The starting design is a 92-residue helical minibinder that rests its second and third helices against the target, an antibiotic biosynthesis monooxygenase. Every structure and every binding outcome here is a computer prediction, and none has been measured.

Target: MIARLWHGRTPTEKADDYLAFLQQRALPDYRSTPGNIAAYILRRAEGEVTHFTTLTYWHSLESIEAFAGSDISQAKYYPEDADFLLEYEATVQHSELYS

Starting design: SSSPLYDEMIRLLEEQIRENANDDDAVILLKSVLKSAEEAKRTGSRRAIEKLARKVRFLAIMVVRENAPPDLQRAARRIEEIMDEIVRRANQ

The predicted pose of the binder on its target:
Amino acid sequence: MIARLWHGRTPTEKADDYLAFLQQRALPDYRSTPGNIAAYILRRAEGEVTHFTTLTYWHSLESIEAFAGSDISQAKYYPEDADFLLEYEATVQHSELYS
Amino acid sequence: SSSPLYDEMIRLLEEQIRENANDDDAVILLKSVLKSAEEAKRTGSRRAIEKLARKVRFLAIMVVRENAPPDLQRAARRIEEIMDEIVRRANQ
Repeated sequence: MIARLWHGRTPTEKADDYLAFLQQRALPDYRSTPGNIAAYILRRAEGEVTHFTTLTYWHSLESIEAFAGSDISQAKYYPEDADFLLEYEATVQHSELYS
Repeated sequence: SSSPLYDEMIRLLEEQIRENANDDDAVILLKSVLKSAEEAKRTGSRRAIEKLARKVRFLAIMVVRENAPPDLQRAARRIEEIMDEIVRRANQ
């Protein structure tokens, strides 16, 4: 089992709208991808900036390729991210998950 | 003044919105950049210029990653060149 973590920051004033966007666009994309086990959004306000983490679990690296393309280390972005994010982190990390 | 630079960027963005009207994702991104270009032109503020610069960089990344049509990729490169000049003049 593989965990994939993406991190981004928004202005806190946009955080509620960004959460709604992630729930409407990103979560369905994760969950409809074969081999996705689960998808979660983590949110942490830090003053005028709010952090978002998408925490997703996958059967394999091949399953992640179906979502993220052949270079799975690249972060996947939506066109709407342009209006929310303060920066666009280029890469994401994958970890083996044991329970 | 940077007004002619903004006008060229805006013309390119408007052209590409029309040429890519059937690609909803491209239109969403191009319209976001256009709105920021218009705000930066109107206000001249450092904050608006920095916001535009971030969106122009994002456009350039996304047109490559999404294998956009050649005309859109060329327009994004020209828009980056225009943005670099706008930033250079703002730092003088």

From helix 2, the binder's Asp25 forms a salt bridge with the target's Arg25 and leans on Pro79, Ile28 packs against Pro79 and Glu80, and Ser32 hydrogen-bonds to Asp83. From helix 3, Lys55 pairs with the same Asp83, Phe58 sits against Tyr77, Ala82 and Tyr88, and Met62 lies on Tyr77. The binder's Arg65 rests on the target's Gln74 and hydrogen-bonds to the backbone of Ala75. All mutations are in the binder, and each mutant is compared with its parent, the best design up to that point.

D25Y+R54W+F58Y changes the binder's salt-bridging Asp25, its Phe58, and Arg54, which only grazes the target's Leu86 and Tyr88. Honestly, the mutant looks like a large step backward in predicted binding. It has no reliable pose, so its contacts cannot be read. Losing the charge pair could matter, as could adding a hydroxyl to a packed ring.

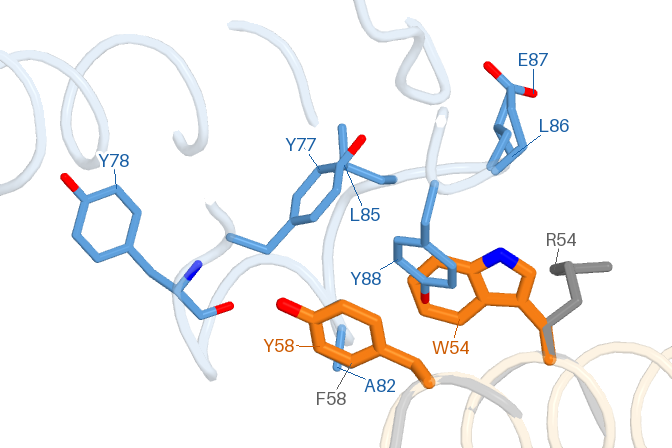
F58Y and R54W laid onto the parent's pose near Tyr77, Ala82 and Tyr88, with old side chains gray, new ones orange and target residues blue. The close-ups each come from a single predicted structure, whose polar contacts are dashed; the text counts only contacts that most of the models share.

L29V+S32M+K55Y replaces both binder partners of the target's Asp83, along with Leu29, which brushes Pro79 and Ala82. Against the parent, this mutant loses on predicted affinity. Val29 packs on Pro79, Met32 and Tyr55 both reach Ala82, and Tyr55 hydrogen-bonds to Asp83. The added packing probably fails to repay the loss of a salt bridge and the serine's hydrogen bond at that carboxylate.

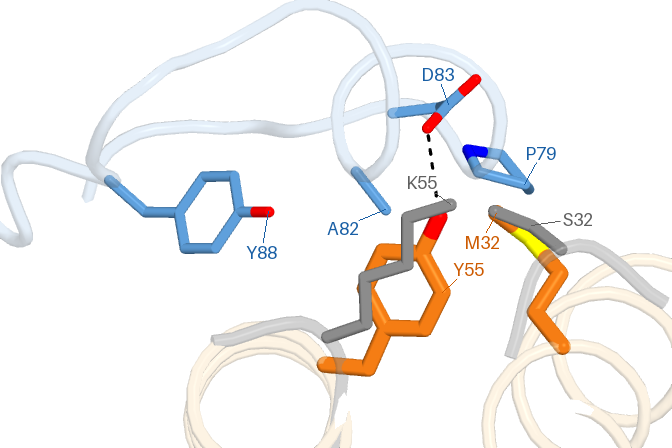
K55Y and S32M beside the target's Ala82 and Asp83.

I28M+L29S+R54Q alters Ile28, which covers the target's Pro79 and Glu80, and the lightly engaged Leu29 and Arg54. For this mutant, predicted binding deteriorates sharply. No convincing complex emerges. A flexible methionine beside a small polar serine may give the proline ring a poorer surface to rest on.

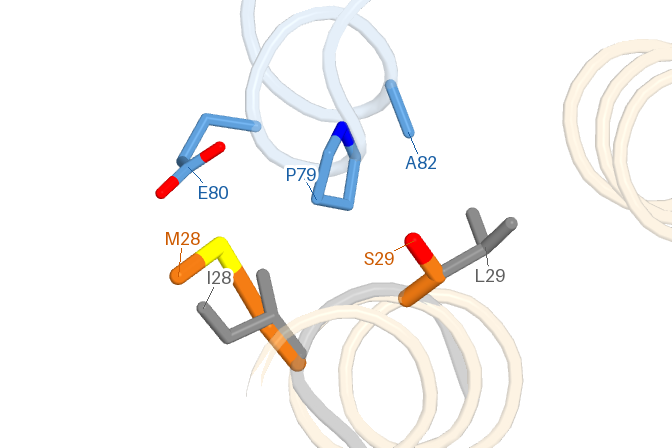
I28M and L29S laid onto the parent's pose near the target's Pro79, Glu80 and Ala82.

F58M+M62E+R65E changes Phe58 and Met62, which share the target's Tyr77, and Arg65, which touches Gln74 and Ala75. With these mutations, the binder's modelled hold loosens greatly. Its placement becomes uncertain. Two new carboxylates, one replacing a nonpolar contact, plausibly suit this already acidic stretch of the target badly.

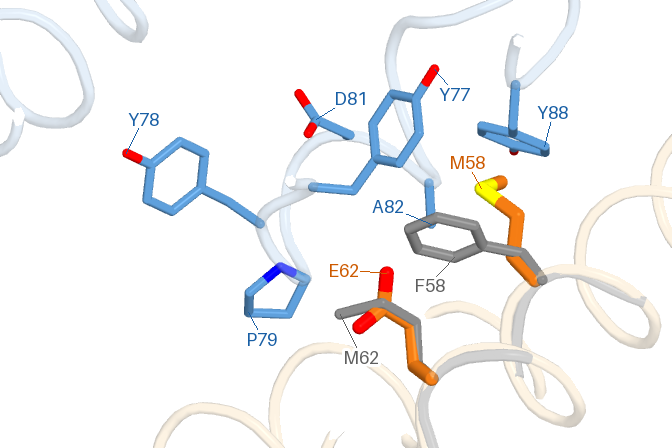
F58M and M62E laid onto the parent's pose near the target's Tyr77, Ala82 and Tyr88.

L29T+F58Y+R65D alters Leu29 beside the target's Pro79, Phe58 between its tyrosines, and Arg65 at its Ala75 backbone. The mutant looks like a major setback in the prediction. It yields no trustworthy pose. Aspartate cannot donate a hydrogen bond as arginine does, though the two new hydroxyls could also be responsible.

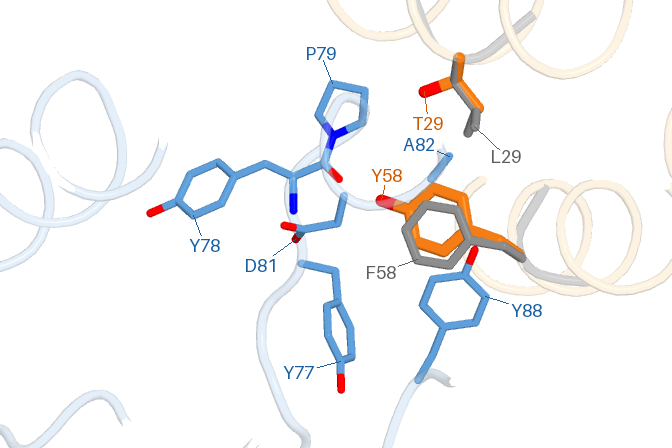
F58Y and L29T laid onto the parent's pose near the target's Tyr77, Pro79 and Ala82.

I28H+R57K+M62V replaces Ile28 on the target's Pro79 and Glu80, Arg57 at the fringe of Tyr88, and Met62 on Tyr77. Against the parent, it loses heavily on computed affinity. The binder finds no settled position. Histidine is more polar than isoleucine and valine is shorter than methionine, so nonpolar packing may suffer on both helices.

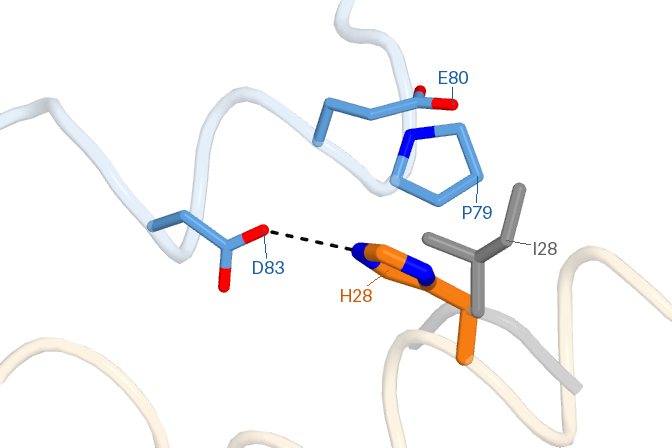
I28H near the target's Pro79, Glu80 and Asp83.

I28T+R54Y+F58G changes Ile28 over the target's Pro79, Arg54 near Leu86, and Phe58 against Tyr77, Ala82 and Tyr88. Binding is expected to deteriorate severely. There is no dependable pose to inspect. Glycine removes a central side chain altogether and tends to destabilize helices, which makes it a natural suspect.

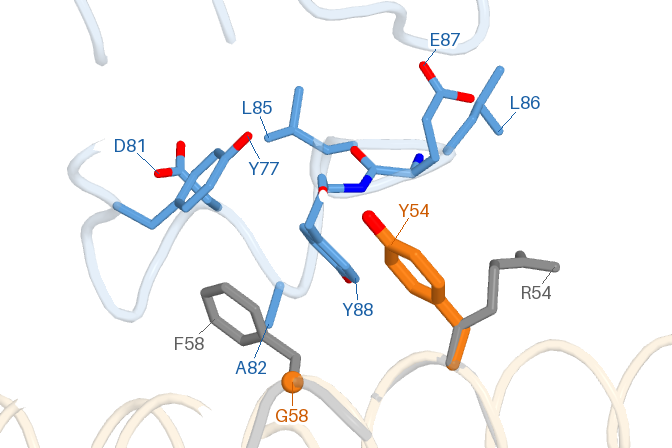
F58G and R54Y laid onto the parent's pose near the target's Tyr77, Leu86 and Tyr88.

V27R+R65H+L72F changes Arg65, on the target's Gln74 and Ala75, plus Val27 in helix 2 and Leu72 in helix 4, which have no steady target contact. With this set, the predicted hold loosens. His65 hydrogen-bonds to Gln74 but loses the backbone bond, and the other two still make no lasting contact. That bond may be the cost, although effects on the binder's own fold are possible.

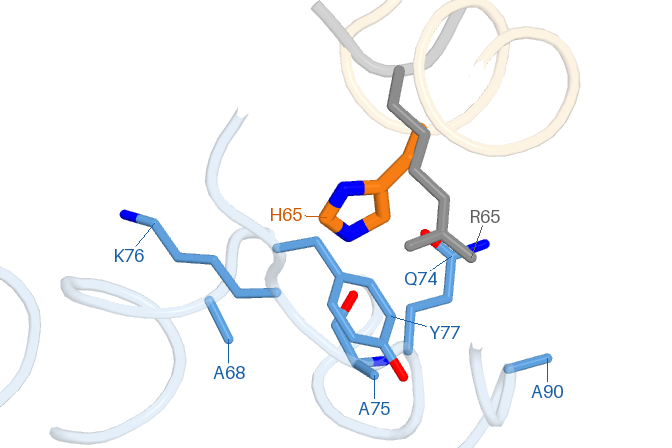
R65H near the target's Gln74, Ala75 and Lys76.

D25I+R54K+F58W alters Asp25, paired with the target's Arg25, the peripheral Arg54, and Phe58 between Tyr77 and Tyr88. As modelled, the mutant looks like a long step backward. Its docking is unresolved. Tryptophan may be too large for the space, and isoleucine cannot keep the salt bridge.

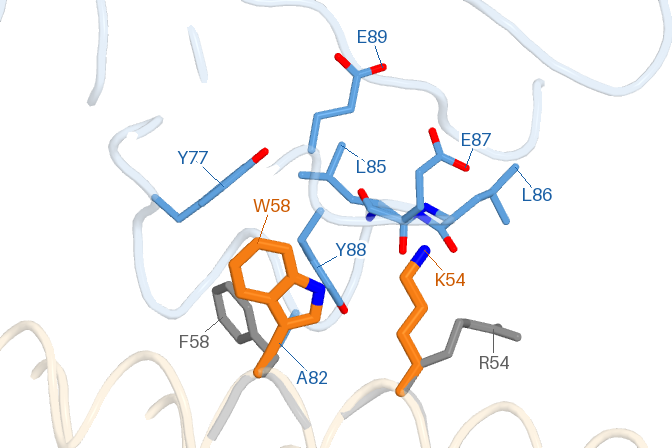
F58W and R54K laid onto the parent's pose near the target's Tyr77, Leu86 and Tyr88.

K35R+R47A+I61M changes Lys35 in helix 2 and Arg47 and Ile61 in helix 3, none of which touches the target steadily. Against the parent, the mutant wins on predicted affinity, and all three mutations are carried forward. Arg35 forms a salt bridge with the target's Asp83, Met61 just reaches Tyr77, and Ala47 stays clear. The binder's Arg65 adds a hydrogen bond to Gln74, while its Asp25 comes close to the like-charged Glu80. Arginine's reach and broad charged tip make the new bridge a likely contributor, though it is not tested alone.

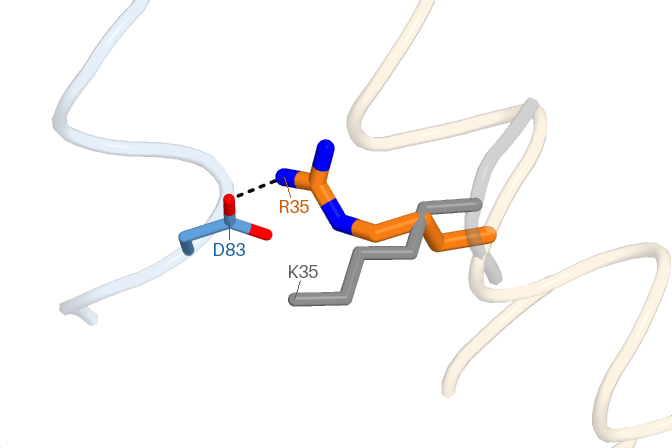
K35R beside the target's Asp83.

D25N+I28F+R65K alters the new parent's Asp25, near the target's Arg25, Pro79 and Glu80; Ile28, on Pro79 and Glu80; and Arg65, bonded to Gln74 and Ala75. Predicted binding deteriorates markedly. Asn25 stays on Pro79, shedding both the salt bridge and the like-charge contact. Phe28 touches the same residues as isoleucine, and Lys65 keeps only the backbone bond. The lost polar contacts may explain the drop, or the phenyl ring may fit less well.

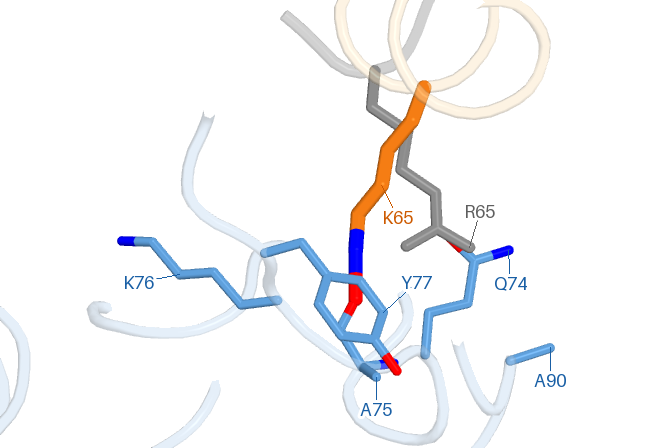
R65K near the target's Gln74, Ala75 and Lys76.

L29K+R54K+R65V replaces Leu29 at the edge of the target's Pro79, Arg54, now hydrogen-bonded to the Leu86 backbone, and Arg65 at Gln74 and Ala75. The binder's computed hold loosens drastically. No credible pose remains. Valine's side chain cannot hydrogen-bond, and Lys29 would bring a charge to a nonpolar patch, so either could contribute.

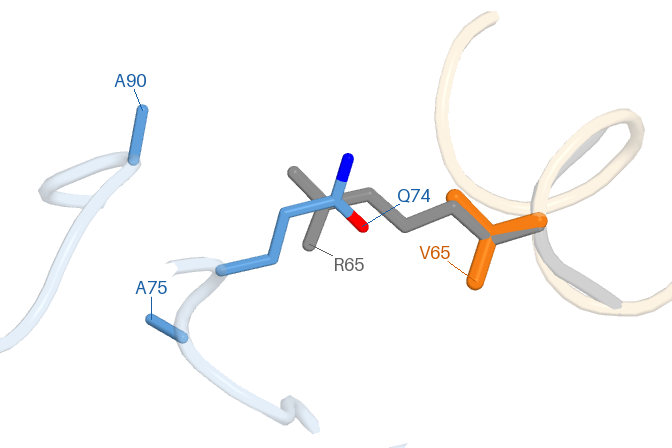
R65V laid onto the parent's pose near the target's Gln74 and Ala75.

L5D+E66N+R77A changes the binder's Leu5, Glu66 and Arg77, in helices 1, 3 and 4, all without steady target contacts. Honestly, the prediction looks like a wash, and the parent stays. The new residues also remain off the interface, which probably explains the tolerance. The binder's Asp25 no longer crowds the target's Glu80, with no evident benefit.

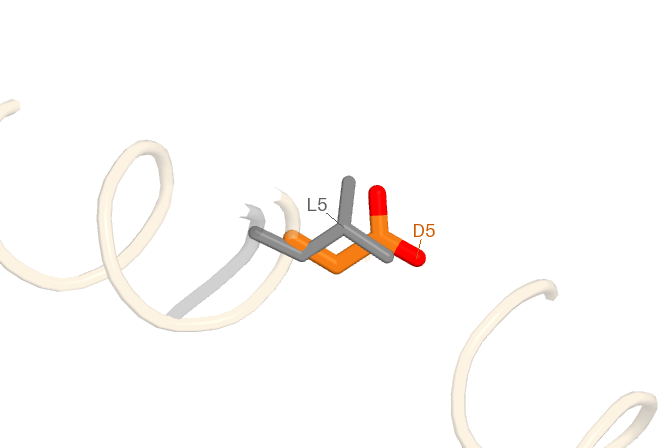
L5D, with no target residue close enough to be drawn.

M9I+L29V+R65Q alters Met9 in helix 1, away from the target; Leu29, which skims its Pro79 and Ala82; and Arg65, bonded to Gln74 and Ala75. Against the parent, this mutant wins on modelled affinity and becomes the new parent. Val29 packs on Pro79, while Gln65 lies against Lys76 and hydrogen-bonds to the Tyr77 backbone. Ile9 makes no steady contact. The binder's Phe58, Met61 and Met62 gain contacts with Asp81, Ala90 and Pro79, respectively. A shorter, neutral side chain beside the target's lysine may let helix 3 settle closer. Val29 also appeared in a weaker mutant, so it is no guarantee of a gain.

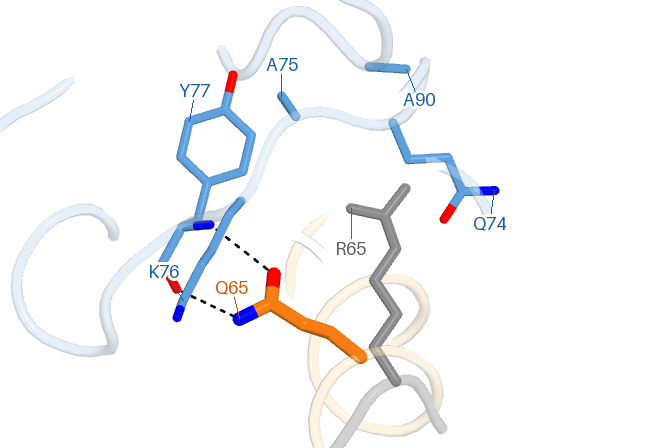
R65Q near the target's Lys76 and Tyr77.

I28V+R54I+F58Y changes Ile28 on the target's Pro79 and Glu80; Arg54, which bonds to the Leu86 backbone and now lies along Glu87 and Tyr88; and Phe58 among Tyr77, Asp81, Ala82 and Tyr88. Binding is predicted to deteriorate steeply. The complex has no well-defined pose. Tyrosine at 58 again accompanies a large loss, perhaps because its hydroxyl lacks room, but the other mutations cloud the cause.

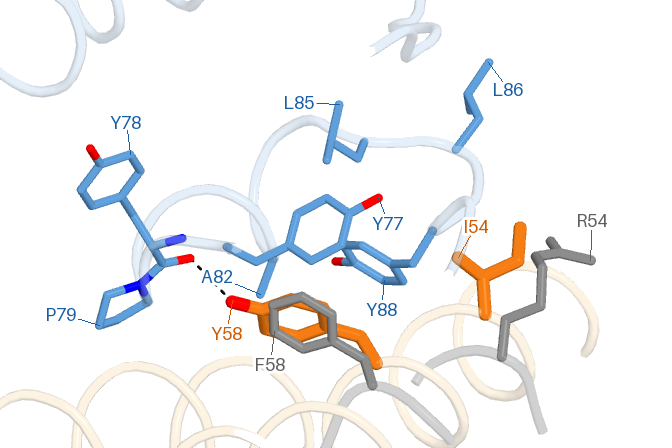
F58Y and R54I near the target's Tyr77, Leu86 and Tyr88.

V29T+F58Y+Q65R replaces Val29 on the target's Pro79, Phe58 between its tyrosines, and Gln65 at Lys76 and Tyr77. With this combination, the expected hold loosens greatly. The binder cannot be placed with any certainty. Arg65 was compatible with earlier parents, so suspicion falls more on the hydroxyls added at two nonpolar contacts.

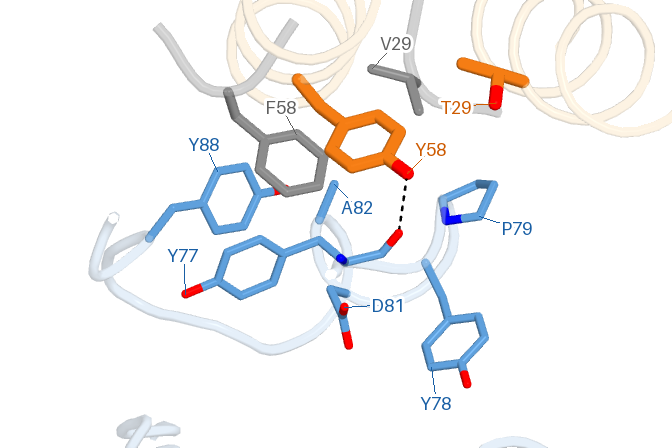
F58Y and V29T near the target's Tyr77, Pro79 and Ala82.

R54W+F58L+M62I changes Arg54 along the target's Leu86 to Tyr88, Phe58 in the middle of the interface, and Met62 on Tyr77, Tyr78 and Pro79. In the prediction, the mutant looks like a wash, and the parent is kept. Trp54 packs on Glu87 and Tyr88 without the backbone bond, Leu58 retains Tyr77, Ala82 and Tyr88, and Ile62 touches only Tyr77. The binder's Met61 reaches Tyr88, and its Asp25 recovers the salt bridge to the target's Arg25, which the parent lacks. These gains may offset the losses, and position 58 evidently need not be aromatic.

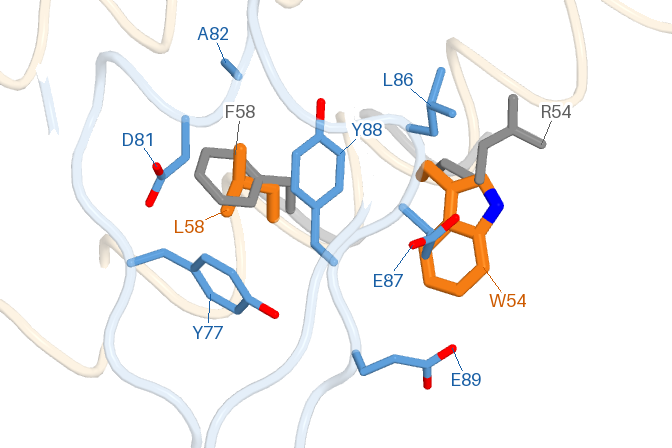
F58L and R54W near the target's Tyr77, Glu87 and Tyr88.

The best design overall is the start plus M9I+L29V+K35R+R47A+I61M+R65Q. It is predicted to bind far better than the start, with a confidently modelled interface.

Final design: SSSPLYDEIIRLLEEQIRENANDDDAVIVLKSVLRSAEEAKRTGSRAAIEKLARKVRFLAMMVVQENAPPDLQRAARRIEEIMDEIVRRANQ

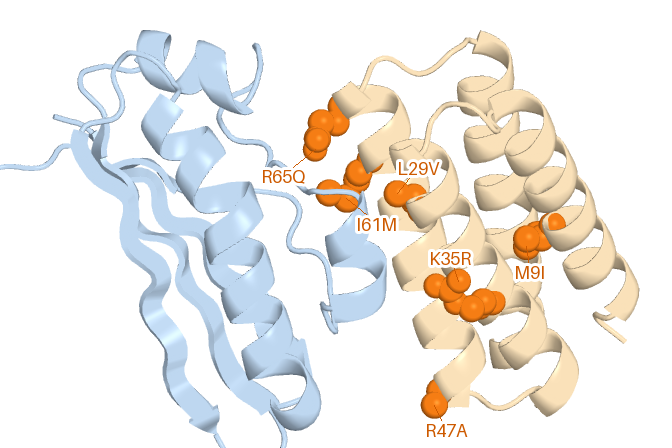
The final complex, with the target pale blue, the binder pale orange and the side chains that differ from the start as orange spheres.

The predictions favor a nonpolar core with polar contacts around it. On binder helix 3, Phe58, Met61 and Met62 surround the target's Tyr77, with Phe58 also reaching Ala82 and Tyr88. On helix 2, Ile28 and Val29 cover Pro79. The target's Asp83 is best served by positive charges at binder positions 35 and 55 and a hydrogen bond from Ser32. At the edges, Gln65 and Arg54 bond to the backbone of the target's Tyr77 and Leu86. The salt bridge from the binder's Asp25 appears dispensable, although every mutant replacing that residue fares badly.

Because mutations always come in groups, the warnings apply to combinations. Leucine at 58, tryptophan at 54 and isoleucine at 62 are tolerated together. The predictions disfavor mutants that replace Ile28, put tyrosine, tryptophan, methionine or glycine at 58, make 29 polar, add acids at 62 or 65, or strip the target's Asp83 of its charged partner.